Designing a Helical Minibinder Against a Colicin D C-Terminal Domain

A loop tryptophan, directly following another tryptophan on a strand, is the most distinctive residue of the site studied here. The target is a colicin D C-terminal domain-containing protein from Bacillota, possibly represented by a single domain, and the binder is a helical protein of 85 residues.

Target sequence: MTYNDSSVDKAFSKHSGDFGSYPDGSSNSVNSFKNDLSSFIDNPDNIQKPGTWWGSEGTHIFNPNTNQWVFINSDGTFNTAFKLSIEQMKHLLETGVVK

Starting binder sequence: HATVDDVNDVLEFLTEPQADPSITVSSLIPRFLEFVRRNGLRGIEGRIAARVVRIMERNAGSAERAIDAAGEYLAELRREIKAAQ

Co-folded model of the target and the binder:
Amino acid sequence: MTYNDSSVDKAFSKHSGDFGSYPDGSSNSVNSFKNDLSSFIDNPDNIQKPGTWWGSEGTHIFNPNTNQWVFINSDGTFNTAFKLSIEQMKHLLETGVVK
Amino acid sequence: HATVDDVNDVLEFLTEPQADPSITVSSLIPRFLEFVRRNGLRGIEGRIAARVVRIMERNAGSAERAIDAAGEYLAELRREIKAAQ
Repeated sequence: MTYNDSSVDKAFSKHSGDFGSYPDGSSNSVNSFKNDLSSFIDNPDNIQKPGTWWGSEGTHIFNPNTNQWVFINSDGTFNTAFKLSIEQMKHLLETGVVK
Repeated sequence: HATVDDVNDVLEFLTEPQADPSITVSSLIPRFLEFVRRNGLRGIEGRIAARVVRIMERNAGSAERAIDAAGEYLAELRREIKAAQ
């Protein structure tokens, strides 16, 4: 899995609080967020499933207890990450689809 | 002129409002337009944003349906952009 800077920066600014506490917008804080995402992705307690987000194929990595979710594009690049609603998580578990 | 990244930003926006069961189409439209403006999605401003608004208006009875229909249009647009690259 690879991170492109644009997708990581957008996910950090919008959603980093779903994955941790980061004191500022510095490169150190963004790198900490990337490390936390990588740990989440590599954590064997989290579920990995192939599926789609708005019809785009990729890989869902998620924790149904915390509702945290990461989507990886089919080319192996990071797309986005945030917390899903309970209803979205249930649908993901049942179908492999986030909208 | 719209990029895949611009379209994914809007699709992410549409994913997030589904967590609020009280959202209405009348509240969704100004939120969408403000999101596009605040995030500088210049490839979306204009014709694409107008099409999204029209789709939402046609589905005014259900925010869920409006979101789904707008997202389907944008997902197809994304496929078209990728195919032209």

The loop tryptophan is the target's Trp54, and the site also includes its Trp53, Phe82, His15, Lys10, Lys14 and Lys99. The binder approaches with its first and fourth helices. Every structure and effect described is computed by a predictive model, and none is measured. Each candidate is made from the current lead, initially the starting design, and compared with it.

1. The candidate has valine in place of Leu11, alanine in place of Thr15 and phenylalanine in place of Glu72. Leu11 lies against the target's Trp53 and Trp54, Thr15 hydrogen-bonds to both, and Glu72 only grazes Trp54. Predicted affinity is much lower, and the edits are dropped. The model cannot place this binder with confidence. Shortening the leucine and removing the threonine hydroxyl may undermine the fit around the tryptophans, although the edits cannot be judged separately.

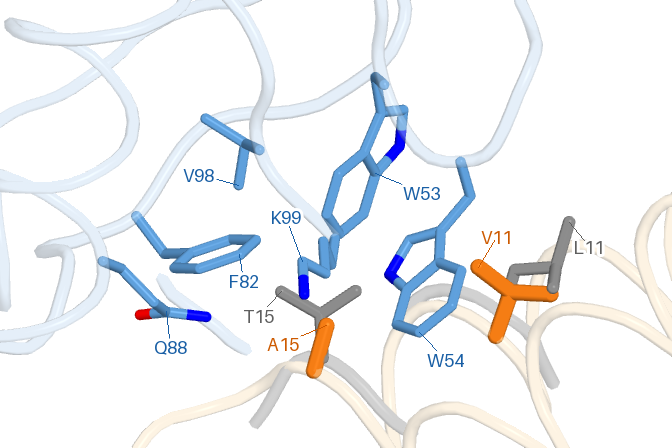
Alanine in place of Thr15 and valine in place of Leu11, near the target's Trp53, Trp54 and Phe82, with old side chains gray, new ones orange and target residues blue. Dashes in these pictures mark polar contacts in a single prediction; only those that persist from model to model count as bonds in the text.

2. Glutamine stands in place of His1, lysine in place of Pro17 and glutamine in place of Glu45. Pro17 is in the first helix and the others are in loops, all without lasting target contact. By the model, the candidate is more likely to bind, and it becomes the current lead. The new residues also stay clear of the target, but the binder's Thr15 and Arg78 gain hydrogen bonds to the backbone of the target's Lys99 and Trp53, respectively. Removing a helical proline may steady the binding helix, though that edit is not tested alone.

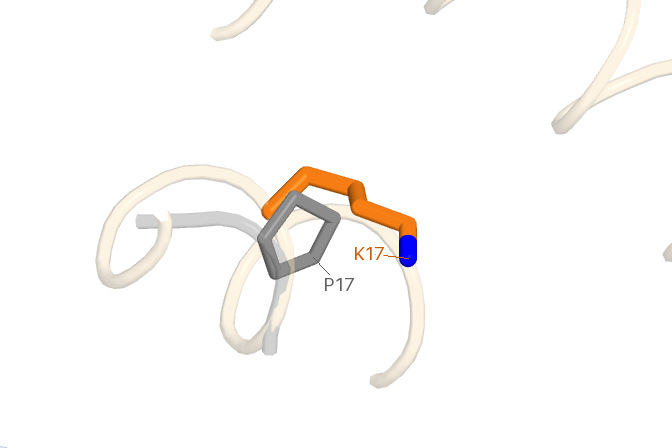
Lysine in place of Pro17, with no target residue close enough to be drawn.

3. The edits are isoleucine in place of Leu11, tyrosine in place of Glu12 and tyrosine in place of Arg78. Leu11 meets the target's tryptophans, and Arg78 hydrogen-bonds to their backbone. Glu12 forms a salt bridge with the target's Lys14 and hydrogen bonds with its His15 and Thr80. The candidate is far less likely to bind, by the model, and is set aside. Ile11 retains side-chain contact, but Tyr12 loses the glutamate's polar bonds and Tyr78 bonds instead to the target's Asn73 and Asn79. The loss of the original polar network is a plausible cause.

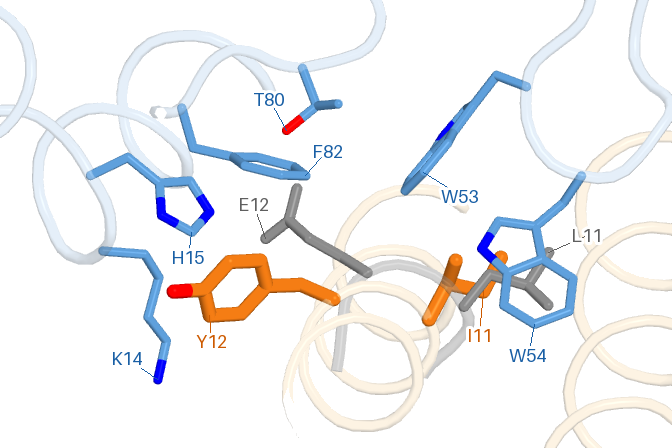
Tyrosine in place of Glu12 and isoleucine in place of Leu11, beside the target's Lys14, His15, Trp53 and Trp54.

4. This candidate carries phenylalanine in place of Leu11, lysine in place of Glu16 and proline in place of Ala75. Leu11 and Ala75 both touch the target's Trp54, while Glu16 brushes its His15. Predicted affinity falls sharply, so the current lead stands. Phe11 keeps the leucine's contacts and Lys16 reaches the target's His15 and Phe82, but Pro75 hardly meets Trp54, and the binder's Glu12 loses its salt bridge. Proline may distort the fourth helix, or the larger ring may crowd the tryptophans.

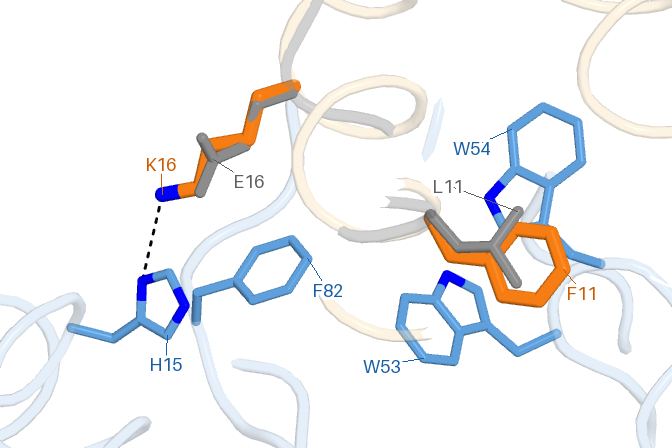
Phenylalanine in place of Leu11 and lysine in place of Glu16, with the target's His15, Trp53, Trp54 and Phe82.

5. Histidine goes in place of Phe35, arginine in place of Gly40 and serine in place of Ala50. Only Phe35, in the second helix, approaches the target, grazing Lys14. The model gives a higher predicted affinity, and all these edits pass into the current lead. His35 remains marginal and the others make no stable contact. The binder's Asp5 gains a backbone hydrogen bond with the target's Lys10, while Glu12 loses its bridge to the target's Lys14. These contacts do not explain the gain.

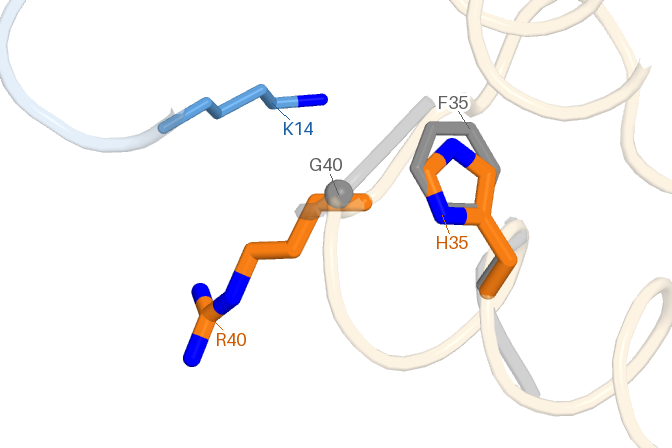
Histidine in place of Phe35 and arginine in place of Gly40, shown with the target's Lys14.

6. The candidate combines isoleucine in place of Leu11, leucine in place of Glu12 and alanine in place of Asp68. Leu11 rests on the target's tryptophans, Glu12 bonds to its His15 and Thr80, and Asp68 pairs with its Lys99. Binding is much less likely, by the model, and nothing is kept. Ile11 still touches both rings, but Leu12 cannot make the glutamate's hydrogen bonds and Ala68 cannot form a salt bridge. Losing these acidic groups probably matters on a lysine-rich surface.

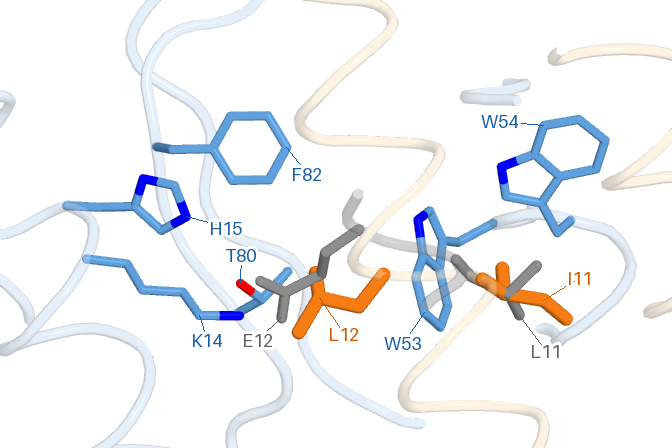
Leucine in place of Glu12 and isoleucine in place of Leu11, near the target's His15, Trp53, Trp54 and Thr80.

7. Here threonine is in place of Gln18, asparagine in place of Ile67 and alanine in place of Glu72. Ile67 sits against the target's Trp54, which the other two only skim. Predicted affinity is lower, and the current lead is retained. None of the new residues makes more than a glancing contact. The likeliest cost is at position 67, where a polar amide replaces a hydrophobic partner for the indole ring.

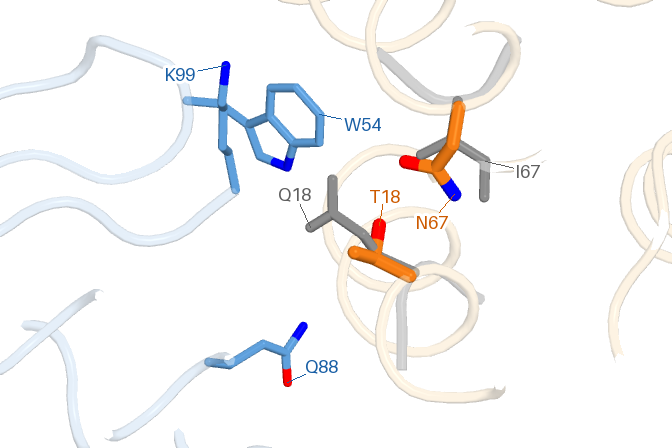
Threonine in place of Gln18 and asparagine in place of Ile67, with the target's Trp54, Gln88 and Lys99.

8. The sole edit is serine in place of Asp9, a first-helix residue bridging to the target's Lys10 and Lys14. The model finds this candidate less likely to bind, and the aspartate stays. Ser9 keeps only a hydrogen bond to Lys14, which suggests that a neutral hydroxyl cannot substitute for negative charge beside these lysines.

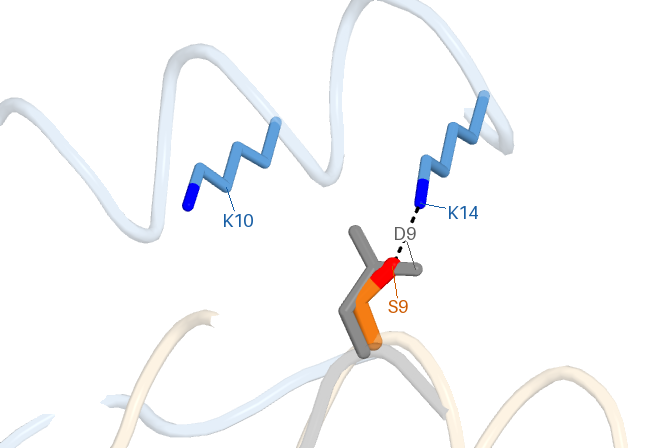
Serine in place of Asp9, beside the target's Lys10 and Lys14.

9. Glutamine is tried in place of Asp68, which forms a salt bridge from the fourth helix to the target's Lys99. Predicted affinity declines, and the edit is discarded. Gln68 makes only faint contact with Lys99 and Trp54. Since glutamine is polar but uncharged, the charge pairing appears to be what counts.

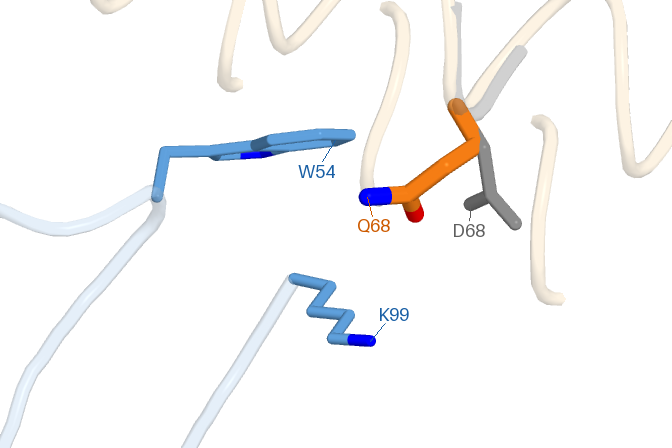
Glutamine in place of Asp68, near the target's Trp54 and Lys99.

10. The candidate has phenylalanine back in place of His35, isoleucine in place of Asp68 and leucine in place of Lys82. Asp68 pairs with the target's Lys99, while His35 and Lys82 graze its Lys14 and Ser56, respectively. It is far less likely to bind, by the model, and is not carried forward. Ile68 forfeits the salt bridge without gaining firm hydrophobic contact, Phe35 stays peripheral and Leu82 loses touch. The missing charge probably contributes, and the other edits may deepen the loss.

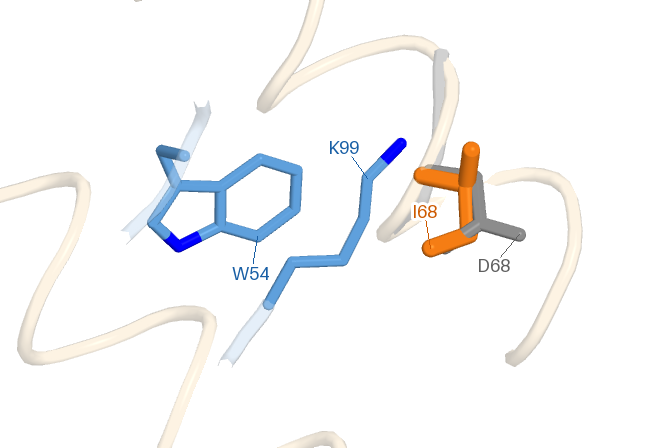
Isoleucine in place of Asp68, near the target's Trp54 and Lys99.

11. Tryptophan is introduced in place of Asp6, a first-helix residue at the fringe of the target's Lys10. The result is a lower predicted affinity, and Asp6 remains. Trp6 scarcely touches that lysine, although the binder's Glu12 regains its salt bridge. The edit may give up useful electrostatic attraction without finding a surface for the ring.

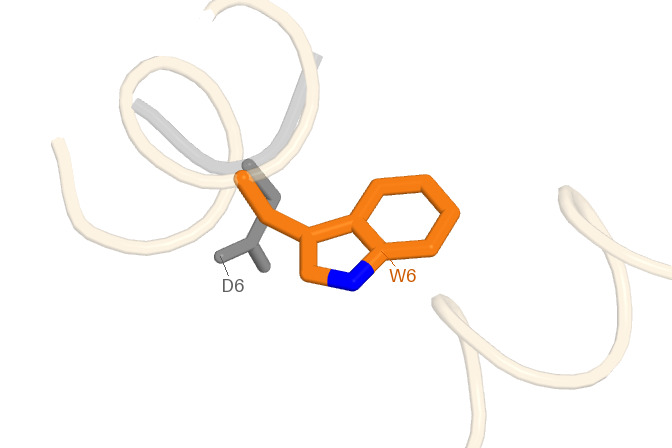
Tryptophan in place of Asp6, with no target residue near enough to be drawn.

12. Isoleucine is put in place of Glu16, which makes only slight contact with the target's His15. By the model, binding is more likely, and this candidate becomes the current lead. Ile16 settles against the target's Phe82, and the binder's Asp6 and Glu12 gain salt bridges to the target's Lys10 and Lys14, respectively. A nonpolar side chain seems to suit this aromatic neighbor better than a little-used carboxylate.

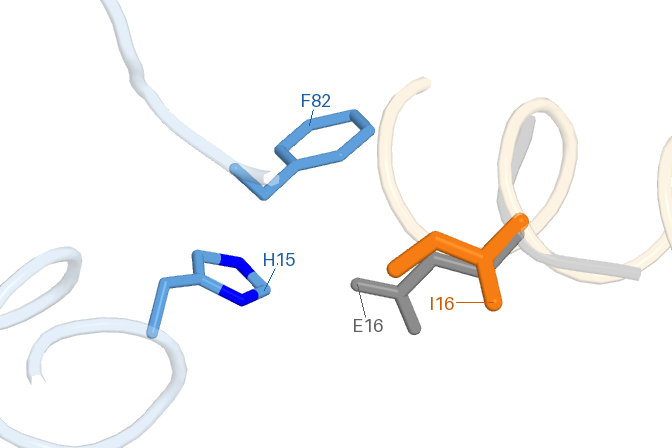
Isoleucine in place of Glu16, with the target's His15 and Phe82.

13. The edit is serine in place of Asp5, which hydrogen-bonds to the target's Ser6. Predicted affinity is essentially unchanged, and the current lead stays. Ser5 bonds to the target's Lys10 instead, so one polar contact apparently compensates for another at this end of the helix.

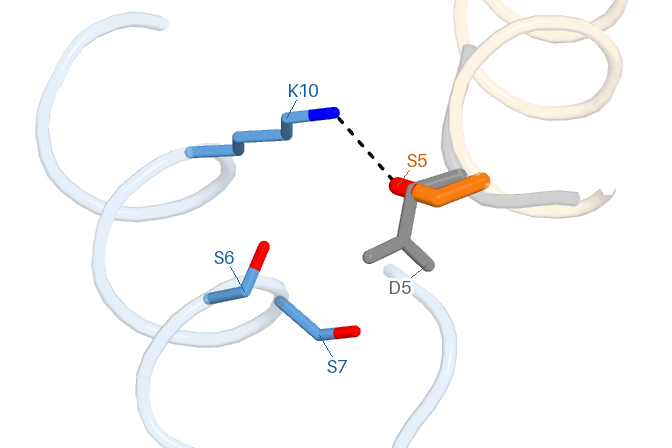
Serine in place of Asp5, near the target's Ser6, Ser7 and Lys10.

14. This candidate has tyrosine in place of both Asp5 and Asn8, and tryptophan in place of Gln18. Asp5 bonds to the target's Ser6, Asn8 lies against its Trp53, and Gln18 skims its Gln88 and Lys99. It is less likely to bind, by the model, and is dropped. Tyr5 reaches the target's Asn4, Tyr8 adds its Asn79, and Trp18 presses on its Gln88 and Lys99. However, the binder's Arg78 loses its bond to the Trp53 backbone, so the added bulk may shift the binder unfavorably.

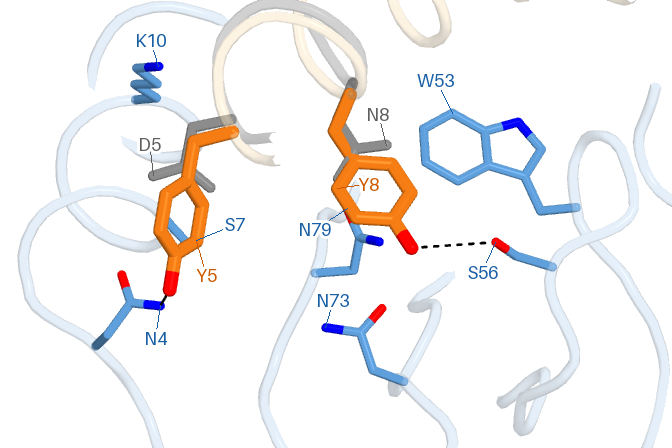
Tyrosine in place of both Asp5 and Asn8, with the target's Asn4, Trp53 and Asn79.

15. Isoleucine is tested in place of Asn8, a neighbor of the target's Trp53. The model rates the candidate about as likely to bind, and the asparagine is kept. Ile8 touches the same ring, while the binder's Asp6 loses its salt bridge and Arg78 its bond to Trp53. Any hydrophobic benefit may be offset by those losses.

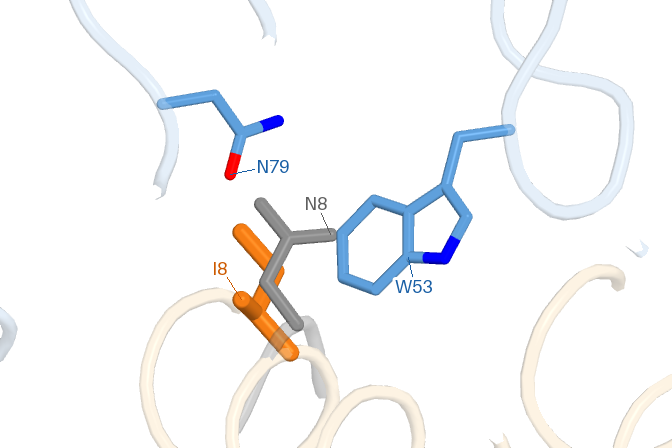
Isoleucine in place of Asn8, beside the target's Trp53 and Asn79.

16. The edits are tyrosine in place of Gln18, glycine in place of Ala19 and alanine in place of Arg54. The first two lightly touch the target around Gln88, and the binder's Arg54, in the third helix, has no lasting contact. Predicted affinity holds about level, so the current lead continues. Tyr18 and the binder's Thr15 now lie against the target's Lys99, but Asp6 loses its salt bridge. These changes may roughly cancel.

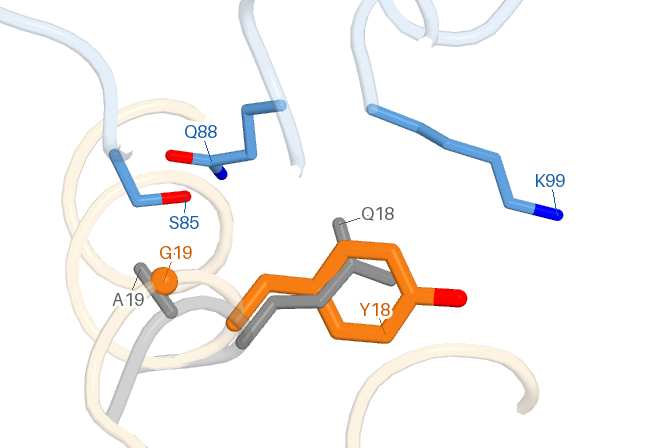
Tyrosine in place of Gln18 and glycine in place of Ala19, near the target's Ser85, Gln88 and Lys99.

17. The candidate has phenylalanine in place of Leu11, serine in place of Asp68 and aspartate in place of Lys82. Leu11 contacts the target's tryptophans, Asp68 pairs with its Lys99, and Lys82 brushes its Ser56. Predicted affinity is far lower, and the edits are rejected. No reliable bound arrangement emerges, perhaps because the fit against the tryptophans and a supporting salt bridge are disturbed together.

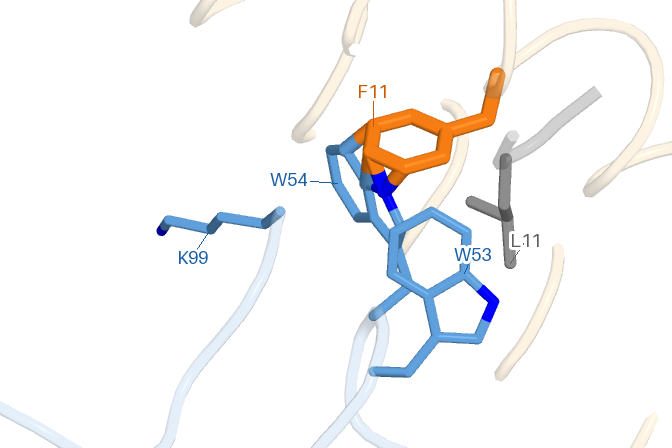
Phenylalanine in place of Leu11, with the target's Trp53, Trp54 and Lys99.

The best design is candidate 12, which also carries the edits of candidates 2 and 5. Its interface is modelled with confidence, and its predicted affinity is much higher than that of the starting design.

Final binder sequence: QATVDDVNDVLEFLTIKQADPSITVSSLIPRFLEHVRRNRLRGIQGRIASRVVRIMERNAGSAERAIDAAGEYLAELRREIKAAQ

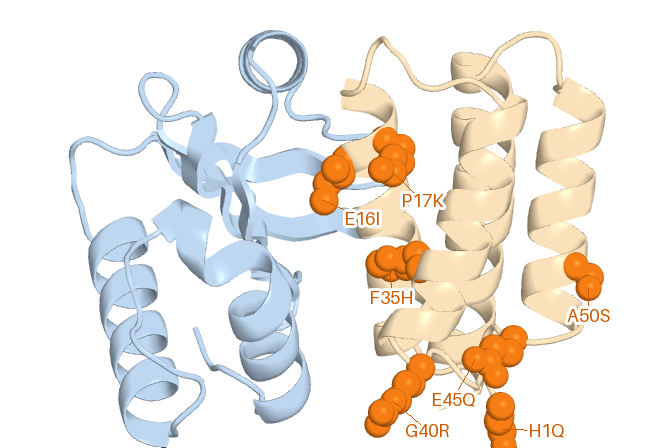
The whole final complex, with the target pale blue, the binder pale orange and side chains that differ from the start as orange spheres.

Against this target, the predictions favor a binder that surrounds Trp53 and Trp54 with modest hydrophobic side chains and hydrogen-bonding groups. The binder's Leu11, Ile67 and Ala75 supply the former, and Thr15 and Arg78 the latter. Every candidate that replaces Leu11 has much lower predicted affinity, although always with other edits present. The target's Phe82 is best served, among the residues tried, by isoleucine at binder position 16, while the binder's Glu12 links the target's Lys14, His15 and Thr80.

Around this core, the predictions favor acids facing the target's lysines: Asp6 for Lys10, Asp9 for Lys14 and Asp68 for Lys99, each supported by an isolated edit. Binder positions 5 and 8 tolerate serine and isoleucine, respectively, and some gains come from residues with little or no target contact. The predictions argue against neutralizing the paired acids and, less directly, against proline within the binding helices or large aromatic residues added merely to enlarge the interface.